# Nanobody replacements at a helix-turn-helix protein interface

The target is a helix-turn-helix type 11 domain-containing protein.

Target sequence: MNIVDYIPVGYQNAVTRKQLCILTGLSDRKVRDLIADARRETPIINQQDSKGYYIPDTGSIIDMCALRRYVKQEEHRLKSIGWSLKAARRAAGDE

Starting nanobody binder, numbered sequentially rather than by an antibody scheme: QVQLQESGGGLVQPGGSLRLSCAASGTIENIKLAGWYRQAPGKERELVASIAKNGNSVYAESVEGRFTISRDNVKNTLYLQMNSLKPEDTAMYYCRDSFSSSWGQGTQVTVSS

Computed backbone of the complex, before any changes:
Amino acid sequence: MNIVDYIPVGYQNAVTRKQLCILTGLSDRKVRDLIADARRETPIINQQDSKGYYIPDTGSIIDMCALRRYVKQEEHRLKSIGWSLKAARRAAGDE
Amino acid sequence: QVQLQESGGGLVQPGGSLRLSCAASGTIENIKLAGWYRQAPGKERELVASIAKNGNSVYAESVEGRFTISRDNVKNTLYLQMNSLKPEDTAMYYCRDSFSSSWGQGTQVTVSS
């Protein structure tokens, strides 16, 4: 099962996680796990506006702006994890 | 890439029925996900129904129970059966392969008394 076969291209075509469960026949837990795994290879955006998941259309300015925003959000989260990890490593005696 | 062409729109009274067709230039057996969308004047395009290769389908809440999406691999055609039509179903209807970046010209459905 490749979950990206059920995730459309373009924000205007987004599908919800509930719809993905119906389309795939899989549980909510399995769909979430497959999306997380697929994000290693393919950008999958959810704008948190009840429209759901889509793969950004590289020919769409709106989609590419959403992709750039997603990248910035993930970079910020990665920096935050790095600060927490630095403190934990210091306490453990690693650095 | 398979080209899809919409047809079957028209003028119909409230409570009436229409069946829209989406004819393919090649086989549809390899289309993994396809859908029908609609756009009313001054509104954003919205999903009406999608159907996966395995036959599973989903619908917008506004049409569930009234519309049925189907695919016929022998005729290379996707269908949207629209029953119990309402004035708010008036729109330009589009079909597409969900991985395509392009849209066809659509087929107009007008529901008025």
């Amino acid at each position: 099962m490749n979950i990206v076969d059920y995730i459309p291209v373009g924000y205007q075509n987004a599908v919800t996680r509930k719809q993905l469960c119906i389309l795939t026949g899989l549980s909510d837990r399995k769909v979430r796990d497959l999306i997380a795994d697929a994000r290693r290879e393919t950008p999958i955006i959810n704008q948190q506006d009840s429209k759901g998941y889509y793969i950004p259309d590289t020919g769409s300015i709106i989609d590419m702006c959403a992709l750039r925003r997603y990248v910035k959000q993930e970079e910020h989260r990665l920096k935050s994890i790095g600060w927490s990890l630095k403190a934990a490593r210091r306490a453990a005696g690693d650095e | 890439q398979v080209q899809l062409q919409e047809s079957g729109g028209g003028l119909v009274q409230p409570g009436g029925s229409l069946r829209l067709s989406c004819a393919a230039s090649g086989t549809i057996e390899n289309i993994k996900l396809a859908g029908w969308y609609r756009q009313a004047p001054g509104k954003e395009r919205e999903l009406v129904a999608s159907i996966a290769k395995n036959g599973n389908s989903v619908y917008a809440e506004s049409v569930e129970g009234r519309f049925t999406i189907s695919r016929d691999n022998v005729k290379n055609t996707l269908y949207l059966q629209m029953n119990s039509l309402k004035p708010e179903d008036t729109a330009m209807y589009y079909c597409r392969d969900s991985f395509s970046s392009s849209w066809g010209q659509g087929t107009q459905v007008t529901v008025s008394s």

All structures and changes in binding described here come from computation, not measurement.

## Step 1

The binder replacements p.Lys32Gly, p.Asn56Ser and p.Val58Ser sharply decrease predicted affinity, and the starting design remains the parent sequence. In the parent, Lys32 in CDR1 forms a salt bridge with target Asp5. In CDR2, Asn56 hydrogen-bonds to the backbone of target Ile22 and Leu23, while Val58 rests against both and target Gln19. The variant cannot be placed reliably, perhaps because shorter side chains weaken both sites.

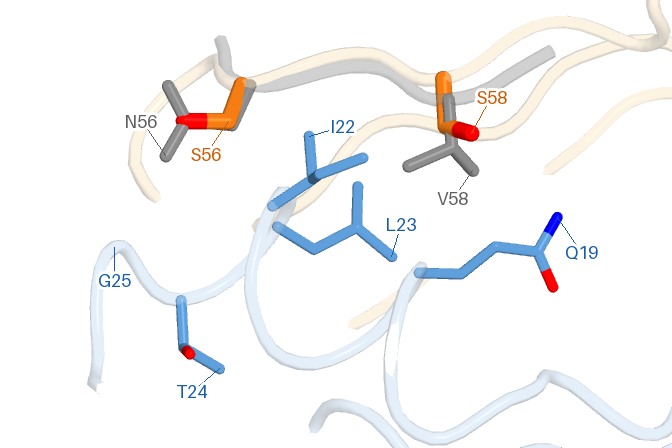
The replacements p.Val58Ser and p.Asn56Ser near target Gln19, Ile22 and Leu23, with old side chains gray, new ones orange and target residues blue. In every panel, a dashed line is a polar contact in that particular model; some don't hold up in repeat predictions, and the text doesn't count them.

## Step 2

With p.Lys32Ile, p.Ser98Pro and p.Ser101Ala, the model finds binding less likely, so the parent stays. Ile32 only grazes target Asp5 and cannot form the salt bridge. In CDR3, Pro98 loses serine's packing against target Pro8 and its backbone hydrogen bond to target Val9, and Ala101 finds no stable partner. Binder Ala52 and Asn56 also lose packing, suggesting a general loosening.

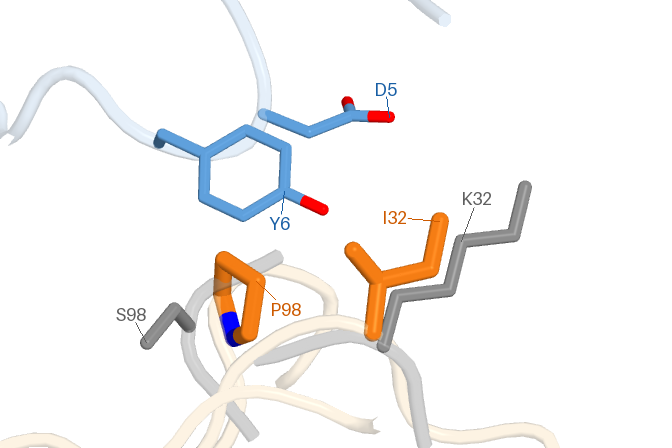
The replacements p.Ser98Pro and p.Lys32Ile near target Asp5 and Tyr6, with the parent overlaid on the new pose.

## Step 3

Combining p.Lys32Arg, p.Leu33Pro and p.Ser98Pro decreases predicted affinity, and none is kept. Arg32 preserves the salt bridge to target Asp5, Pro33 still meets target Tyr6 and Leu23, and Pro98 retains serine's contacts. Binder Ala52 shifts from target Tyr6 to Leu23. These similar contacts do not explain the decrease, although the prolines may strain the loops.

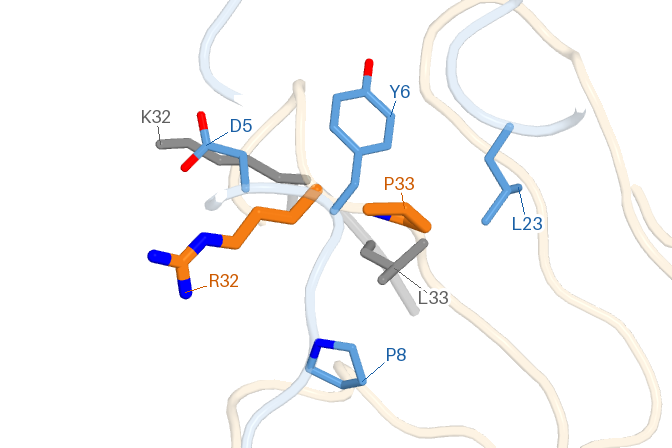
The replacements p.Leu33Pro and p.Lys32Arg beside target Asp5, Tyr6, Pro8 and Leu23.

## Step 4

After p.Lys32Val, p.Val58Ile and p.Phe99Arg, predicted affinity increases, and the variant becomes the parent sequence. The salt bridge to target Asp5 passes from binder position 32 to Arg99 in CDR3, where phenylalanine previously lay against target Val4 and Asp5. Val32 contacts target Tyr6 as well as Asp5, and the larger Ile58 keeps valine's partners. Binder Arg96 loses its hydrogen bond to target Asn13. Added nonpolar contact with a preserved charge pair may explain the gain, but no replacement is isolated.

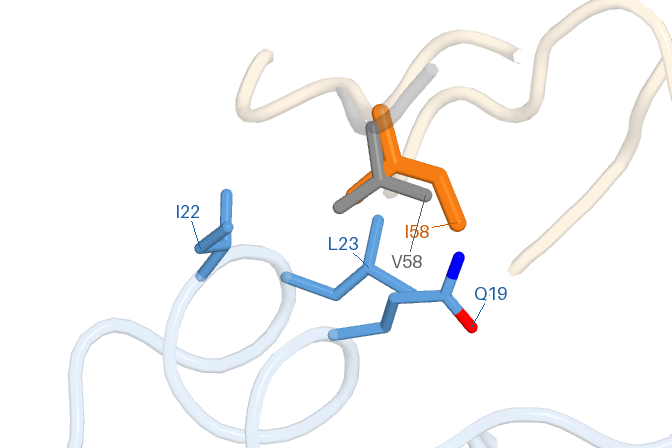
The replacement p.Val58Ile beside target Gln19, Ile22 and Leu23.

## Step 5

Introducing p.Leu33Phe, p.Asn54Leu and p.Ile58Gln makes binding far less likely by the model, and the parent is retained. No dependable pose emerges. Leucine's side chain cannot reproduce the hydrogen bond from Asn54 to the backbone of target Leu23. Phe33 may also crowd target Tyr6, and polar Gln58 may suit target Ile22 and Leu23 poorly.

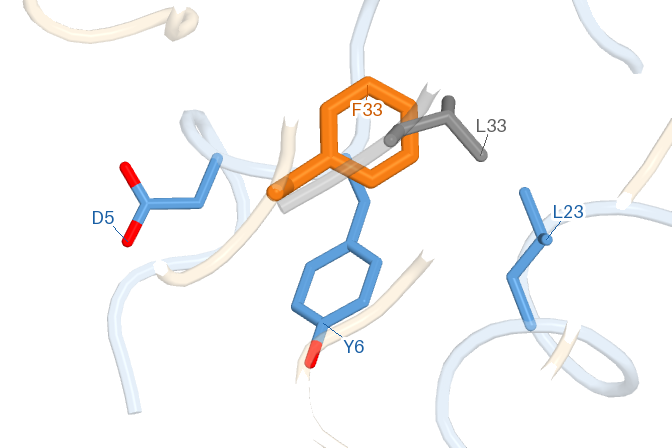
The replacement p.Leu33Phe with target Asp5, Tyr6 and Leu23.

## Step 6

The set p.Val32Asn, p.Asn54Gln and p.Arg96Ile lowers predicted affinity and is dropped. The binder docks differently: position 32 moves from target Asp5 and Tyr6 to target Pro8 and Asn13, and Gln54 has no lasting contact. Ile96 lies against target Ile22, whereas arginine hydrogen-bonds to the backbone of target Val9. The lost bonds at binder positions 54 and 96 may help orient the parent.

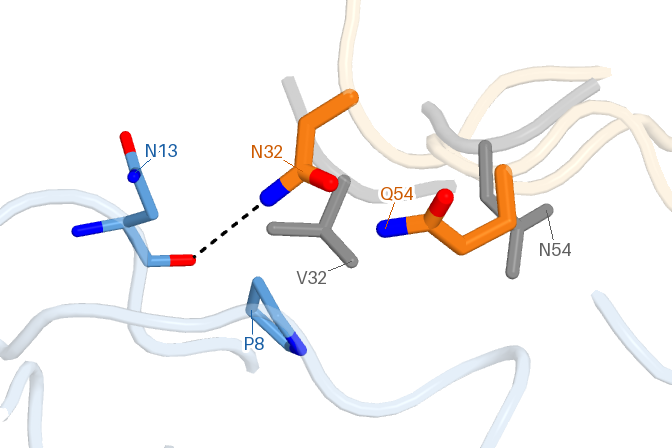
The replacements p.Val32Asn and p.Asn54Gln with target Pro8 and Asn13, the parent superimposed on the new pose.

## Step 7

With p.Val32Ile, p.Ala52Ile and p.Ser57Asp, predicted affinity falls steeply, leaving the parent unchanged. Its Ala52 and Ser57, both in CDR2, only skim the surface formed by target Tyr6, Ile22 and Leu23. Extra bulk or a negative charge may fit badly beside this largely nonpolar patch, but the variant's pose is too uncertain to tell.

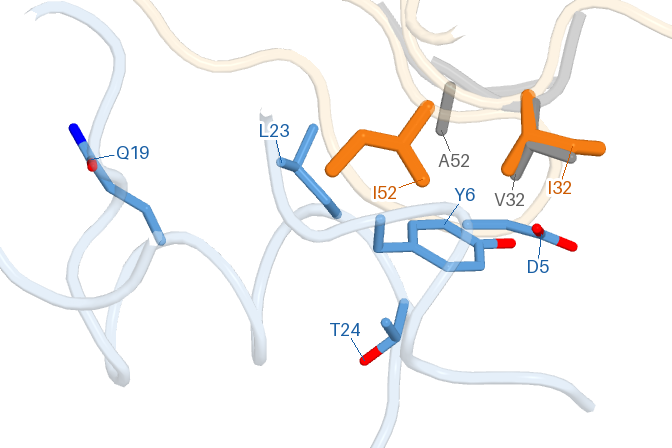
The replacements p.Val32Ile and p.Ala52Ile near target Asp5, Tyr6 and Leu23, with the variant overlaid on the parent's pose.

## Step 8

The variant carrying p.Ser57Leu, p.Ser98Gly and p.Ser100Thr is much less likely to bind, by the model, and is set aside. Leu57 and Thr100 remain peripheral. Gly98 keeps the backbone bond to target Val9 but loses packing against target Pro8, and may make CDR3 more flexible. A new salt bridge from binder Glu44 to target Lys51 and a restored bond from binder Arg96 to target Asn13 apparently fail to compensate.

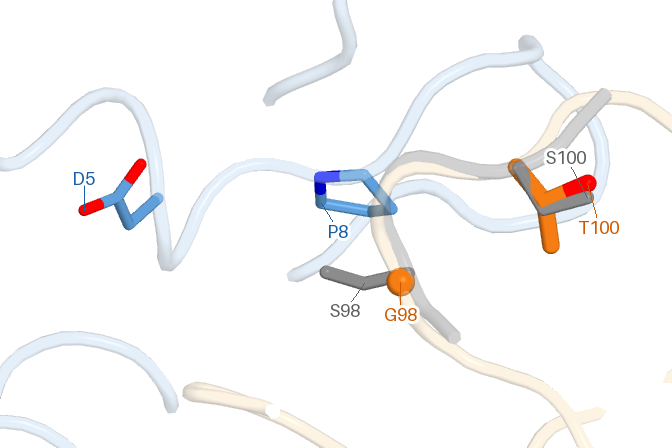
The replacements p.Ser98Gly and p.Ser100Thr with target Asp5 and Pro8.

## Step 9

Together, p.Leu33Val, p.Ser57Ala and p.Ser101Thr increase predicted affinity, and all enter the parent sequence. Thr101 settles against target Asp57, which serine only brushes. Val33 keeps target Tyr6 but gives up target Leu23, and Ala57 stays marginal. Threonine's added methyl group may improve the fit, though its contribution cannot be separated from the others.

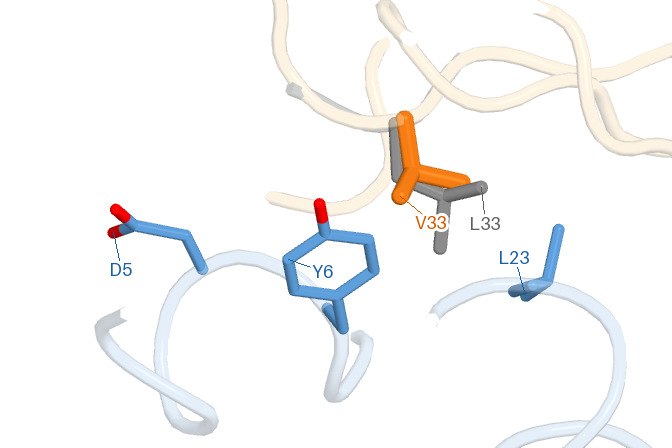
The replacement p.Leu33Val near target Asp5, Tyr6 and Leu23.

## Step 10

On its own, p.Asn54His leaves predicted affinity essentially unchanged, and the parent keeps asparagine. The hydrogen bond to the backbone of target Leu23 gives way to a faint contact with target Tyr6. This suggests that the bond is dispensable here.

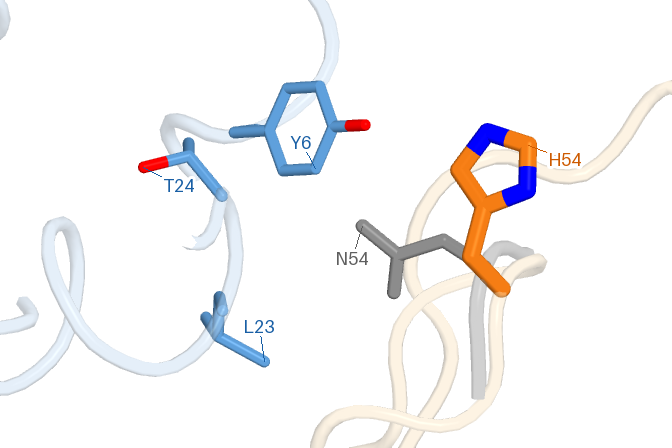
The replacement p.Asn54His beside target Tyr6, Leu23 and Thr24.

## Step 11

Under p.Val32Tyr, p.Ser50Leu and p.Arg99Asp, predicted affinity decreases, so the parent stands. Tyr32 keeps valine's partners, Leu50 in CDR2 sits more firmly against target Leu23, and binder Arg96 regains its bond to target Asn13. Asp99, however, loses the salt bridge and brings a like charge to the vicinity of target Asp5, which may outweigh those gains.

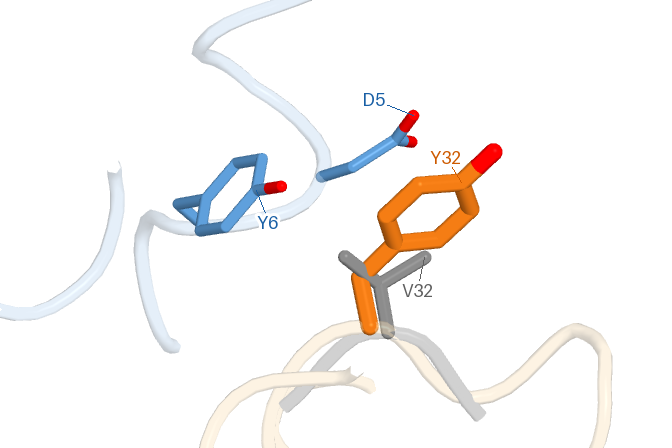
The replacement p.Val32Tyr beside target Asp5 and Tyr6.

## Step 12

The single replacement p.Ser98Tyr raises predicted affinity and is carried forward. Tyr98 retains the contact with target Pro8 and the backbone bond to target Val9, while its side chain also reaches target Tyr6, Val15 and Leu23. Binder Val33 regains contact with target Leu23 as binder Ala52 loses it. The aromatic ring probably covers a hydrophobic patch that serine is too small to span.

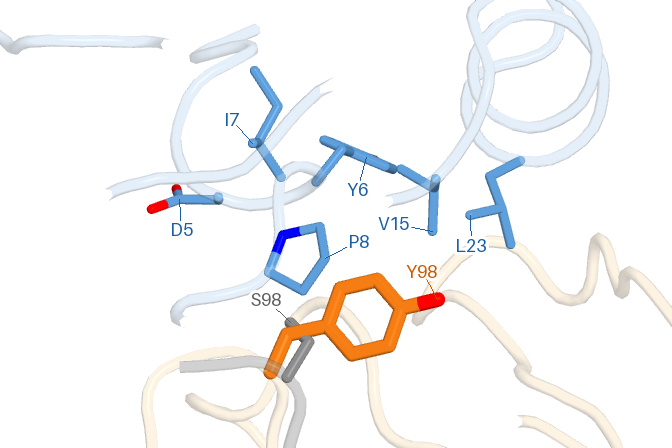
The replacement p.Ser98Tyr among target Tyr6, Pro8, Val15 and Leu23.

## Step 13

Applying p.Ser50Asp, p.Arg96Phe and p.Arg99Leu greatly decreases predicted affinity, and the variant is discarded. Its placement is unresolved, so any explanation is tentative. Asp50 may put a charge against target Leu23, and the Phe96 side chain cannot hydrogen-bond to the backbone of target Val9. Leu99 removes a positive charge near target Asp5, although Arg99 makes only slight contact in this parent.

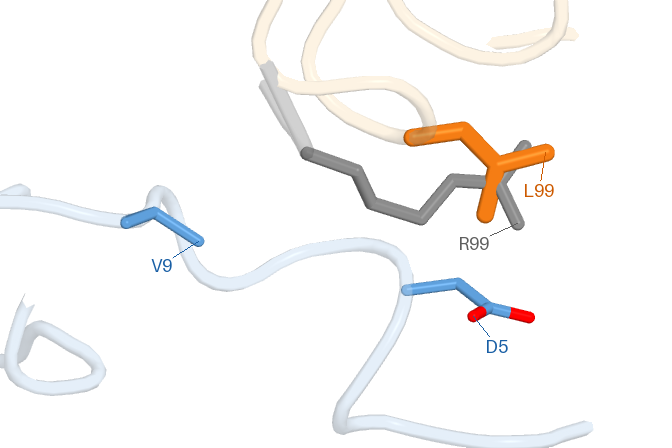
The replacement p.Arg99Leu near target Asp5 and Val9, with the variant superimposed on the parent's pose.

## Step 14

With p.Tyr98Trp, the model rates binding as less likely, and tyrosine stays. Tryptophan reaches the same target residues and keeps the backbone bond. Binder Val33 loses target Leu23, while binder Arg99 and Thr101 gain contacts with target Val4 and Val9, respectively. The contacts give no clear explanation, but the larger ring may fit less comfortably.

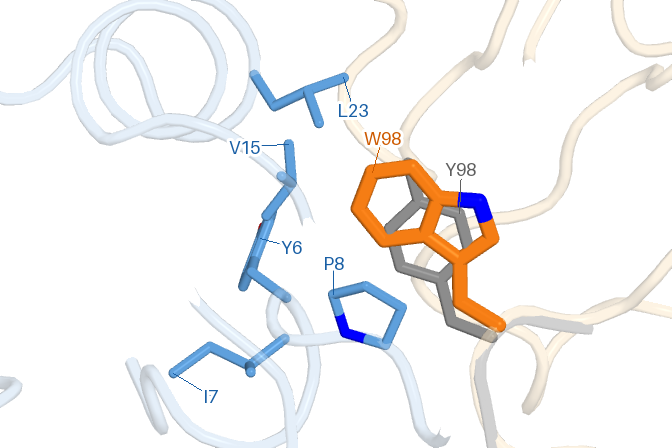
The replacement p.Tyr98Trp among target Tyr6, Pro8, Val15 and Leu23.

## Step 15

The replacement p.Ala52Arg causes a large drop in predicted affinity and is not adopted. Alanine simply rests against target Tyr6, whereas arginine packs and hydrogen-bonds with target Tyr6, Leu23 and Thr24. Binder Asn54 loses its bond to the target backbone, but step 10 suggests that this costs little. Crowding or partial burial of a charge is a more plausible cause.

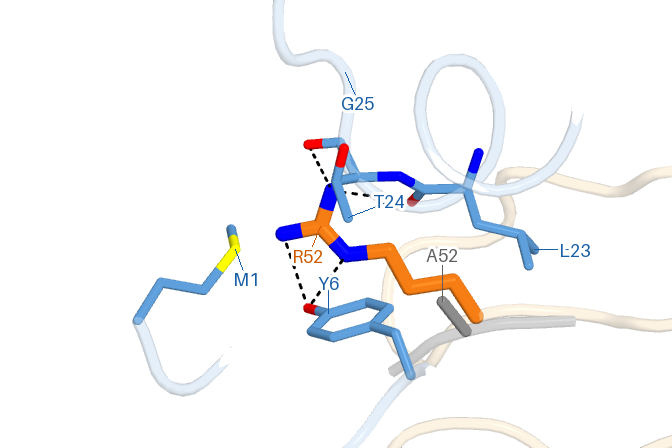
The replacement p.Ala52Arg beside target Tyr6, Leu23 and Thr24.

## Step 16

Following p.Tyr98Pro, binding is far less likely by the model, and the parent is kept. Proline maintains contact with target Pro8 and the backbone bond to target Val9, but no longer reaches target Tyr6, Val15 or Leu23. Binder Val33 loses packing, and binder Asn56 and Arg96 lose hydrogen bonds to the target backbone. Removing the aromatic ring and constraining the loop probably both contribute.

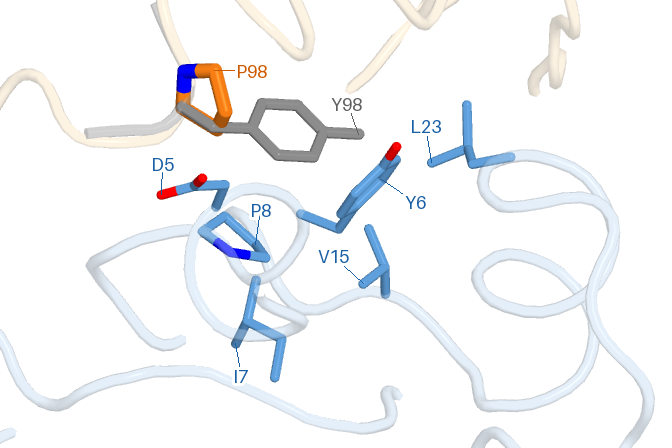
The replacement p.Tyr98Pro among target Tyr6, Pro8, Val15 and Leu23.

## Final design and target preferences

The best design is the parent sequence from step 12, with a confidently modelled interface and much higher predicted affinity than the start. It carries p.Lys32Val, p.Leu33Val, p.Ser57Ala, p.Val58Ile, p.Ser98Tyr, p.Phe99Arg and p.Ser101Thr.

Final sequence: QVQLQESGGGLVQPGGSLRLSCAASGTIENIVVAGWYRQAPGKERELVASIAKNGNAIYAESVEGRFTISRDNVKNTLYLQMNSLKPEDTAMYYCRDYRSTSWGQGTQVTVSS

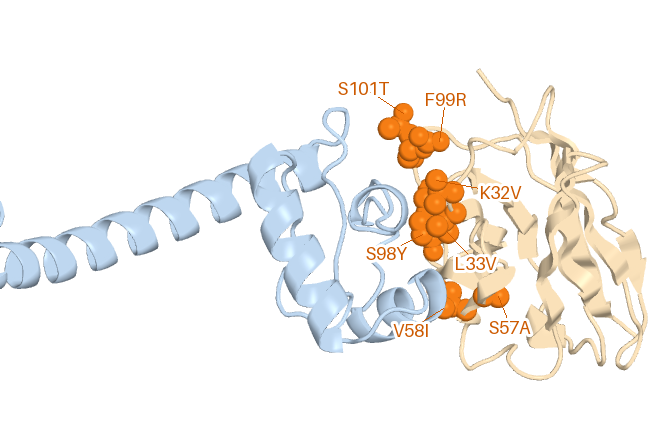
The whole final complex, with the target pale blue, the binder pale orange and side chains that differ from the start as orange spheres.

The predictions favor a binder that covers the hydrophobic surface of target Tyr6, Pro8, Val15, Ile22 and Leu23. The clearest preferences come from single replacements: tyrosine over serine, tryptophan or proline at binder position 98, and alanine over arginine at 52. Position 54 accepts asparagine or histidine.

Grouped replacements give less direct support to valine at binder positions 32 and 33, isoleucine at 58 and threonine at 101. Around these, binder Tyr37 rests against target Asn13, while binder Asn56, Arg96 and the Tyr98 main chain hydrogen-bond to the target backbone. A positive residue near target Asp5 may help, although the salt bridge does not persist in the final design.

The predictions disfavor proline at binder position 98 and bulk at 52, even when that bulk adds contacts. More tentatively, they argue against aspartate at 50, 57 or 99, polar side chains at 58, glycine at 98 and nonpolar replacements for Arg96.